The target was a DUF4404 family protein.

Target sequence: MWWRKCTNRSFIRPMPEKNLQQLINQLREEIAQLPESDHSARERLTTLVTDLEARLEAPDPQDHDTLVQNVRESIRHLEVEHPRTTGVLNHIMMTLSNMGI

Starting minibinder sequence: NEPIEIVEYRMQIVLARREVLREKIDRLRERIRRAEERGNEEKAERLRRRLEVLQERMRSLNEALFKLEDIRRALRRQ

This is the structural model for those sequences.
């Protein structure tokens, strides 16, 4: 049928920790481009970057679900004003879910 | 019980739709800015109402992606 692509998994499955570090770097670039007046978004995303980097250094399965929820919360808060930033956050969320148990 | 490949394909579709919608929102914001710059408040207001509709659709796409992620995660654990 027309969607042999339904069985191809390579396109949407990024490599675990290498891709997460790259996505964190992209998120840092998005934070740098935020307007100075958007203090709440900067603070929320900077805290999230810190948490994501800590996850890379010391993986803790018990904190994994909380971290995913924090990413989703950031997406919900930013989706209206910062759609490019939430695009990066969606990729981070998918990468975290791939790394989860 | 859907195969994980179908769920991943659906996530791919949602991401593609989200990118198209993001581009539409960006173009619409530029049209609003230009209407405001020209003092055409009637056009600017009409375009702002359309922007609200597109933003609501963006919220729905993000929530759909979250649900698909939960399904994929459950399937990976089986």
């Amino acid at each position: 049928m027309w969607w042999r692509k339904c069985t191809n998994r390579s396109f949407i499955r990024p490599m675990p920790e290498k891709n997460l570090q790259q996505l964190i770097n992209q998120l840092r670039e998005e934070i740098a481009q935020l307007p100075e007046s958007d203090h709440s978004a900067r603070e929320r995303l900077t805290t999230l970057v810190t948490d994501l980097e800590a996850r890379l250094e010391a993986p803790d399965p018990q904190d994994h679900d909380t971290l995913v929820q924090n990413v989703r919360e950031s997406i919900r808060h930013l989706e209206v004003e910062h759609p490019r930033t939430t695009g990066v956050l969606n990729h981070i969320m998918m990468t975290l879910s791939n790394m989860g148990i | 019980n859907e195969p994980i490949e179908i769920v991943e394909y659906r996530m791919q579709i949602v991401l593609a739709r989200r990118e198209v919608l993001r581009e539409k929102i960006d173009r619409l914001r530029e049209r609003i800015r230009r209407a405001e710059e020209r003092g055409n408040e009637e056009k600017a207001e009409r375009l702002r109402r359309r922007l609200e509709v597109l933003q609501e659709r963006m919220r729905s796409l993000n929530e759909a992606l979250f649900k698909l992620e939960d399904i994929r995660r459950a399937l990976r654990r089986q």

All structures and binding outcomes here were predicted by computation, and none was measured in an experiment.

The Gln55Val+Arg59Tyr variant was predicted to engage the target less strongly than the starting design, which served as the template. On binder helix 2, Gln55 had grazed target Val80, and Arg59 had formed a salt bridge with target Glu79. The variant could not be placed reliably, and the effects of the two changes could not be separated.

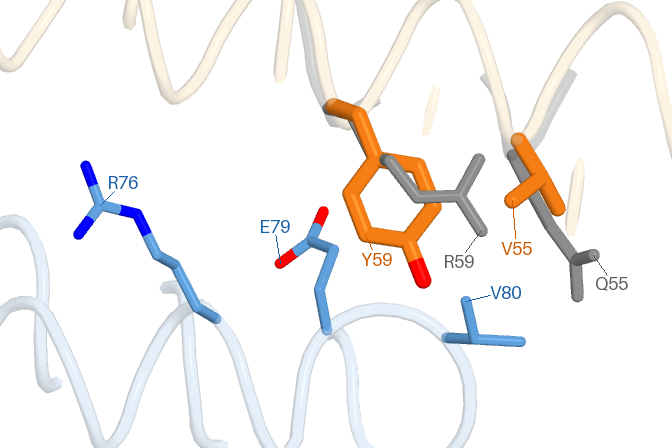
Gln55Val+Arg59Tyr near target Arg76, Glu79 and Val80, with old side chains gray, new ones orange and target residues blue. Only one of the repeated predictions is pictured each time, with dashes for its possible hydrogen bonds; the text follows the consensus of the predictions, so the two can differ.

With Leu65Tyr, predicted binding suffered badly. Binder Leu65, on helix 2, had rested against target Asn90 and Met93. No dependable complex emerged with tyrosine, whose larger ring may not have fitted that space.

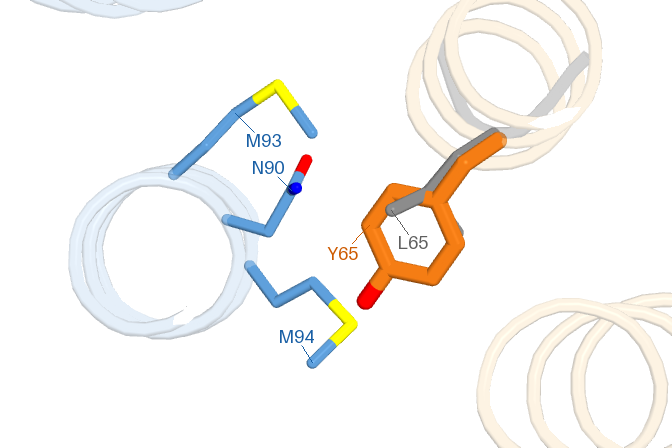
Leu65Tyr laid onto the template's pose, beside target Asn90, Met93 and Met94.

Met58Thr reduced predicted binding. Binder Met58, on helix 2, had only brushed target Glu79, and the variant's placement was uncertain, so contacts explained little. Threonine's branched side chain may have suited the helix less well.

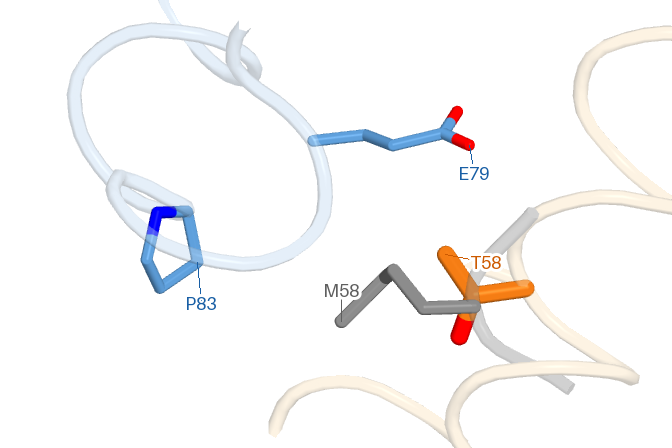
Met58Thr near target Glu79 and Pro83.

Phe66Ala+Glu69Asp was classed as strongly reducing predicted affinity. On binder helix 2, Phe66 had lain against target Arg72, Ile75, Arg76 and Met93, while Glu69 had hydrogen-bonded to target Ser97. The variant found no convincing fit. Losing the ring's broad packing was a plausible cause, though this pair alone could not establish it.

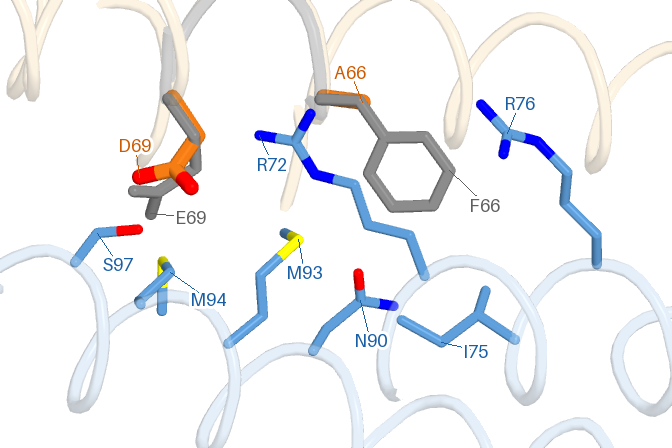
Phe66Ala+Glu69Asp laid onto the template's pose, with target Arg72, Ile75, Arg76, Met93 and Ser97 among the residues drawn.

The binder was given Tyr9Val+Arg59His, and the outcome was a steep decline in predicted binding. Binder Tyr9, on helix 1, had leaned on target Trp3 and Cys6, and binder Arg59 had paired with target Glu79. Histidine is shorter and mostly uncharged, but without a trustworthy structure or separate variants, neither change could be blamed.

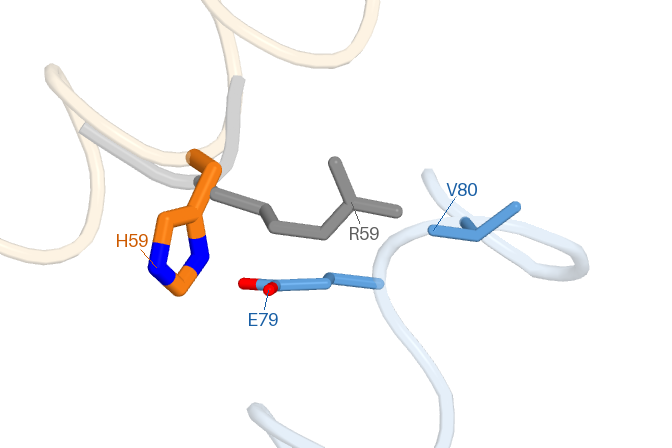
Arg59His laid onto the template's pose, near target Glu79 and Val80.

The Tyr9Glu variant was predicted to engage the target more strongly than the template did. Binder Glu9 gave up the tyrosine's packing against target Trp3 and Cys6 and made no lasting contact, while binder Arg29 gained a hydrogen bond to the backbone of target Glu81. The aromatic contact therefore seemed dispensable. A negative charge may have suited the target's basic N-terminal stretch, although no salt bridge appeared there. This variant became the template.

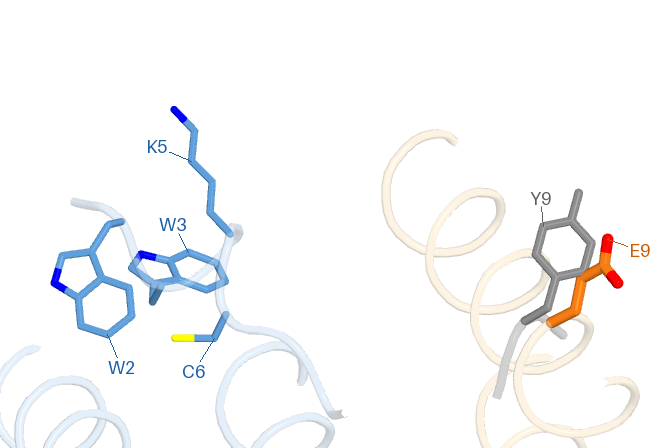
Tyr9Glu near target Trp2, Trp3, Lys5 and Cys6.

With Glu19Tyr, modelled binding suffered severely. Binder Glu19, on helix 1, had no persistent partner on the target, and the variant could not be positioned with confidence. The contacts did not explain the loss.

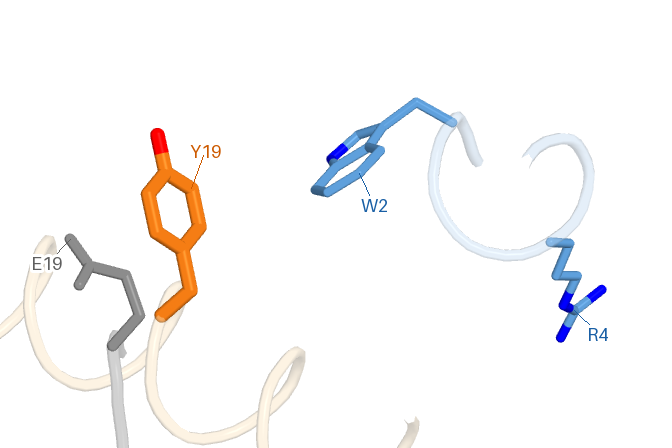
Glu19Tyr near target Trp2 and Arg4.

Met11Ile+Gln55Asp sharply reduced predicted binding. Binder Met11, on helix 1, had sat against target Met94, and binder Gln55 had skimmed target Val80. The resulting complex was uncertain. Isoleucine may have lacked methionine's flexible reach, or aspartate's charge may have been unwelcome beside a valine.

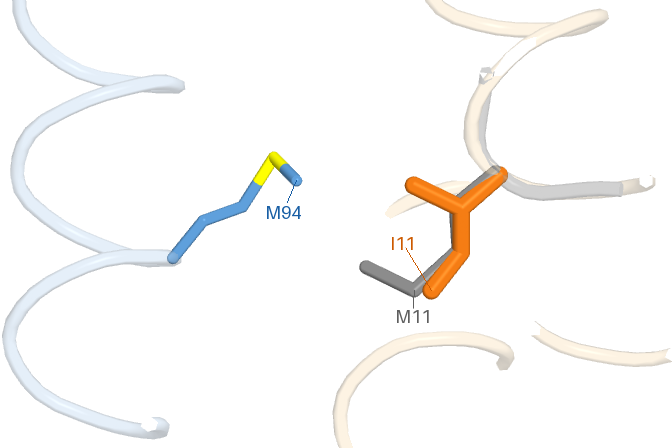
Met11Ile laid onto the template's pose, beside target Met94.

Glu63Lys+Asp70Glu was classed as greatly lowering computed affinity. On binder helix 2, Glu63 had formed a salt bridge with target Arg76, and Asp70 another with target Arg72. No reliable arrangement was found. Lysine facing arginine suggested repulsion, though lengthening the acid at position 70 could also have contributed.

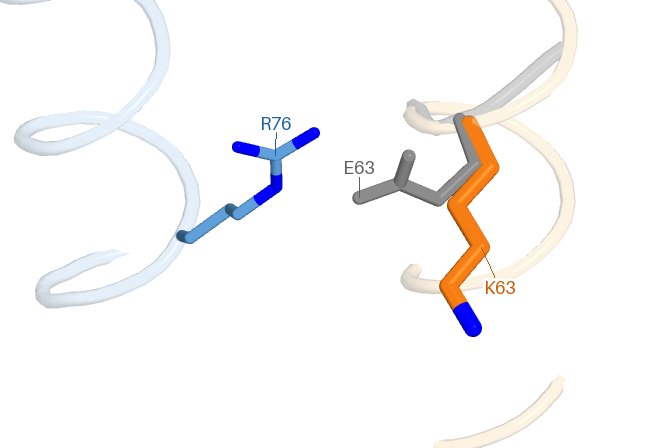
Glu63Lys laid onto the template's pose, beside target Arg76.

The binder was given Arg18Gln+Phe66Trp, and predicted binding declined. Binder Arg18, on helix 1, had hydrogen-bonded to target Thr86 and the backbone of target Pro83, whereas the shorter glutamine bonded to target Asn90. Binder Trp66 kept the phenylalanine's partners. The binder shifted and gained contacts elsewhere, but its Asn62 and Leu65 lost their packing against target Ile75 and Asn90, respectively. Either the lost arginine bonds or the bulkier ring could have been responsible.

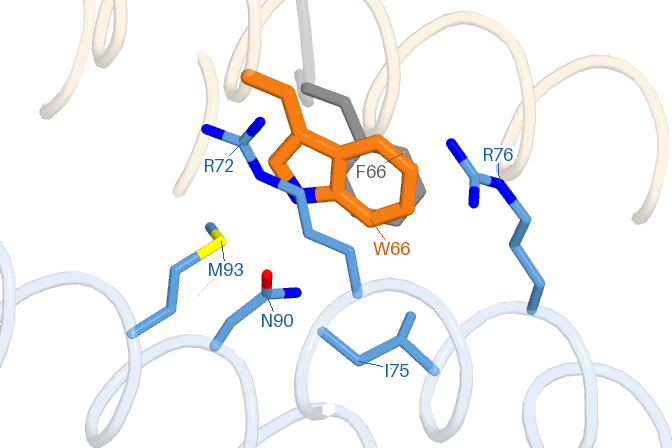
Phe66Trp among target Arg72, Ile75, Arg76, Asn90 and Met93.

The Glu69Asp variant was predicted to engage the target far more strongly than the template did. Binder Asp69 kept the hydrogen bond to target Ser97 and added a salt bridge with target Arg72 and packing against target Met93. Binder Arg59 regained a salt bridge with target Glu79, and binder Arg73 settled against target Ser97. The shorter acid apparently fitted this site better, which pointed to Phe66Ala as the damaging change in the earlier pair. This variant became the template.

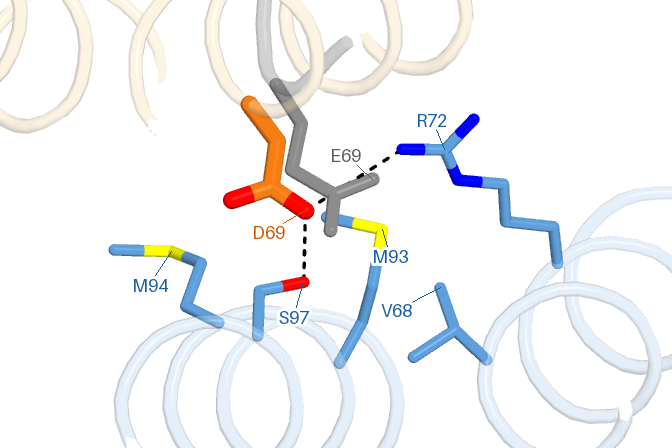
Glu69Asp among target Val68, Arg72, Met93, Met94 and Ser97.

With Met58Arg, expected binding suffered heavily. Binder Met58 had made only glancing contact with target Glu79 and Pro83, and arginine gave no credible complex despite the nearby acid. Together with the threonine result, this suggested that the position preferred a nonpolar side chain, perhaps to support the binder's own fold.

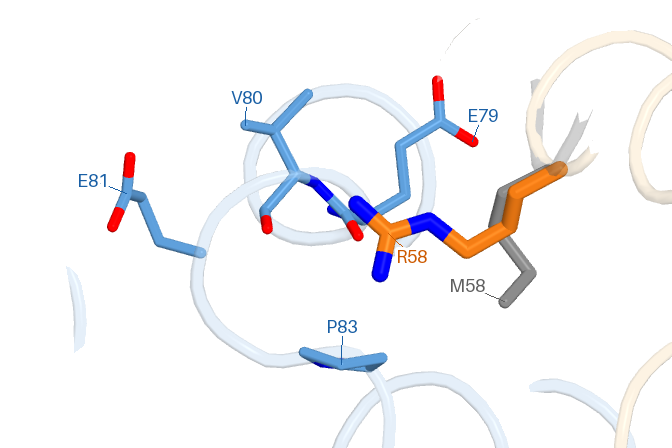
Met58Arg laid onto the template's pose, near target Glu79, Val80, Glu81 and Pro83.

Arg22Ile+Asp70Gln boosted predicted binding. Binder Ile22, on helix 1, lay against target Pro83 and Arg84 as the arginine had, possibly keeping that packing while relieving repulsion. Binder Gln70 lost the salt bridge with target Arg72 and merely grazed target Val68. The binder shifted: its Asp26 paired with target Arg84, its Glu63 paired with target Arg72, and its Asp69 met target Met94. In exchange, binder Arg59 lost its salt bridge, Leu65 its packing against target Met93, and Phe66 its backbone hydrogen bond. Neither change could be credited alone, and both entered the template.

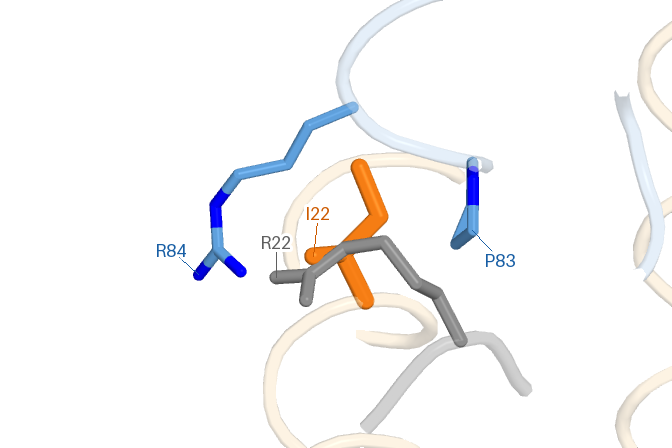
Arg22Ile beside target Pro83 and Arg84.

Val20Leu+Arg59Asp was classed as strongly reducing predicted affinity. Binder Val20, on helix 1, had made no consistent target contact, while binder Arg59 had rested on target Glu79. Aspartate would have put like charges together there, but the variant's placement was unreliable, and a cost from leucine could not be excluded.

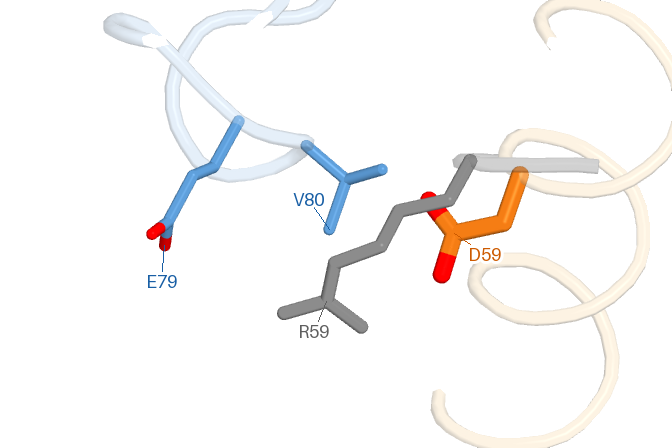
Arg59Asp near target Glu79 and Val80.

The binder was given Ile22Asp, and the outcome was a large decline in modelled binding. Where binder Ile22 had nestled against target Pro83 and Arg84, aspartate hardly reached either, and the binder moved. Since both arginine and isoleucine had packed there, hydrocarbon surface seemed to matter more than a charge complementary to target Arg84.

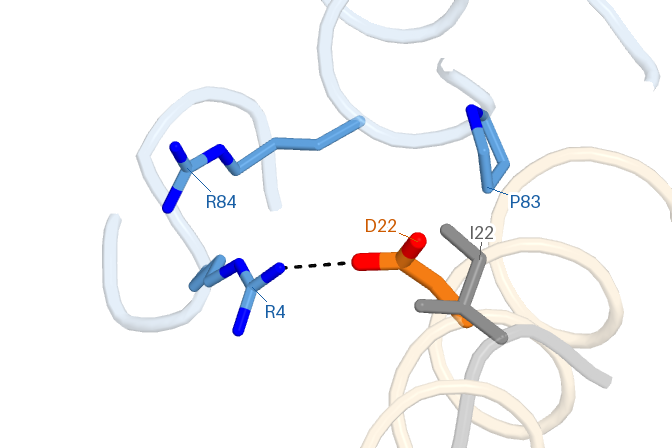
Ile22Asp near target Arg4, Pro83 and Arg84.

The Arg59Pro variant was predicted to engage the target about as strongly as the template did. Although proline often disturbs helices, it still sat against target Glu79. Binder Gln55 gained a hydrogen bond to the backbone of target Val80, binder Arg29 moved its bond from there to target Glu81, and binder Met58 met target Glu79. Binder Arg73 lost its salt bridge with target Asp65. Gains and losses may have cancelled, and a positive charge at position 59 seemed unnecessary in this setting. The template was kept.

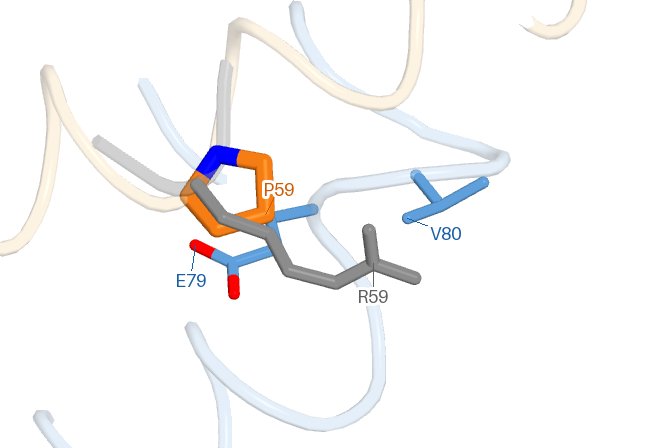
Arg59Pro near target Glu79 and Val80.

The best design overall carried Tyr9Glu+Arg22Ile+Glu69Asp+Asp70Gln. It was predicted to bind far better than the starting design, and its interface was modelled with confidence.

Final sequence: NEPIEIVEERMQIVLARREVLIEKIDRLRERIRRAEERGNEEKAERLRRRLEVLQERMRSLNEALFKLDQIRRALRRQ

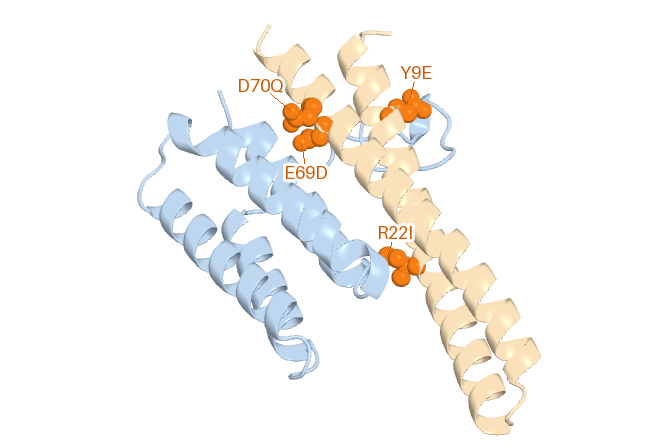
The whole final complex, with the target pale blue, the binder pale orange and the side chains that differ from the start as orange spheres.

Taken together, the predictions favored a binder with nonpolar side chains over target Met93 and Met94, supplied by Met11, Leu15, Leu65 and the aromatic Phe66. Beside them, the clearest preference was for a short acid at binder position 69, hydrogen-bonded to target Ser97. Near target Pro83 and Arg84, the favored design had a hydrophobic residue at position 22, an acid at 26 and Arg18 reaching the target backbone. Position 9 did better with glutamate than tyrosine. Polar links completed the modelled interface: binder Asn62 to target Glu79 and Asn90, binder Glu63 to target Arg72, binder Arg73 to target Asp65, and binder Arg72 and Arg76 to target Asn98. None of these links was tested in isolation.

The predictions disfavored tyrosine at binder positions 19 and 65, aspartate at 22, and threonine or arginine at 58. Paired changes also argued, less directly, against removing the ring at 66 or placing like charges opposite each other, as with lysine at 63 or aspartate at 59.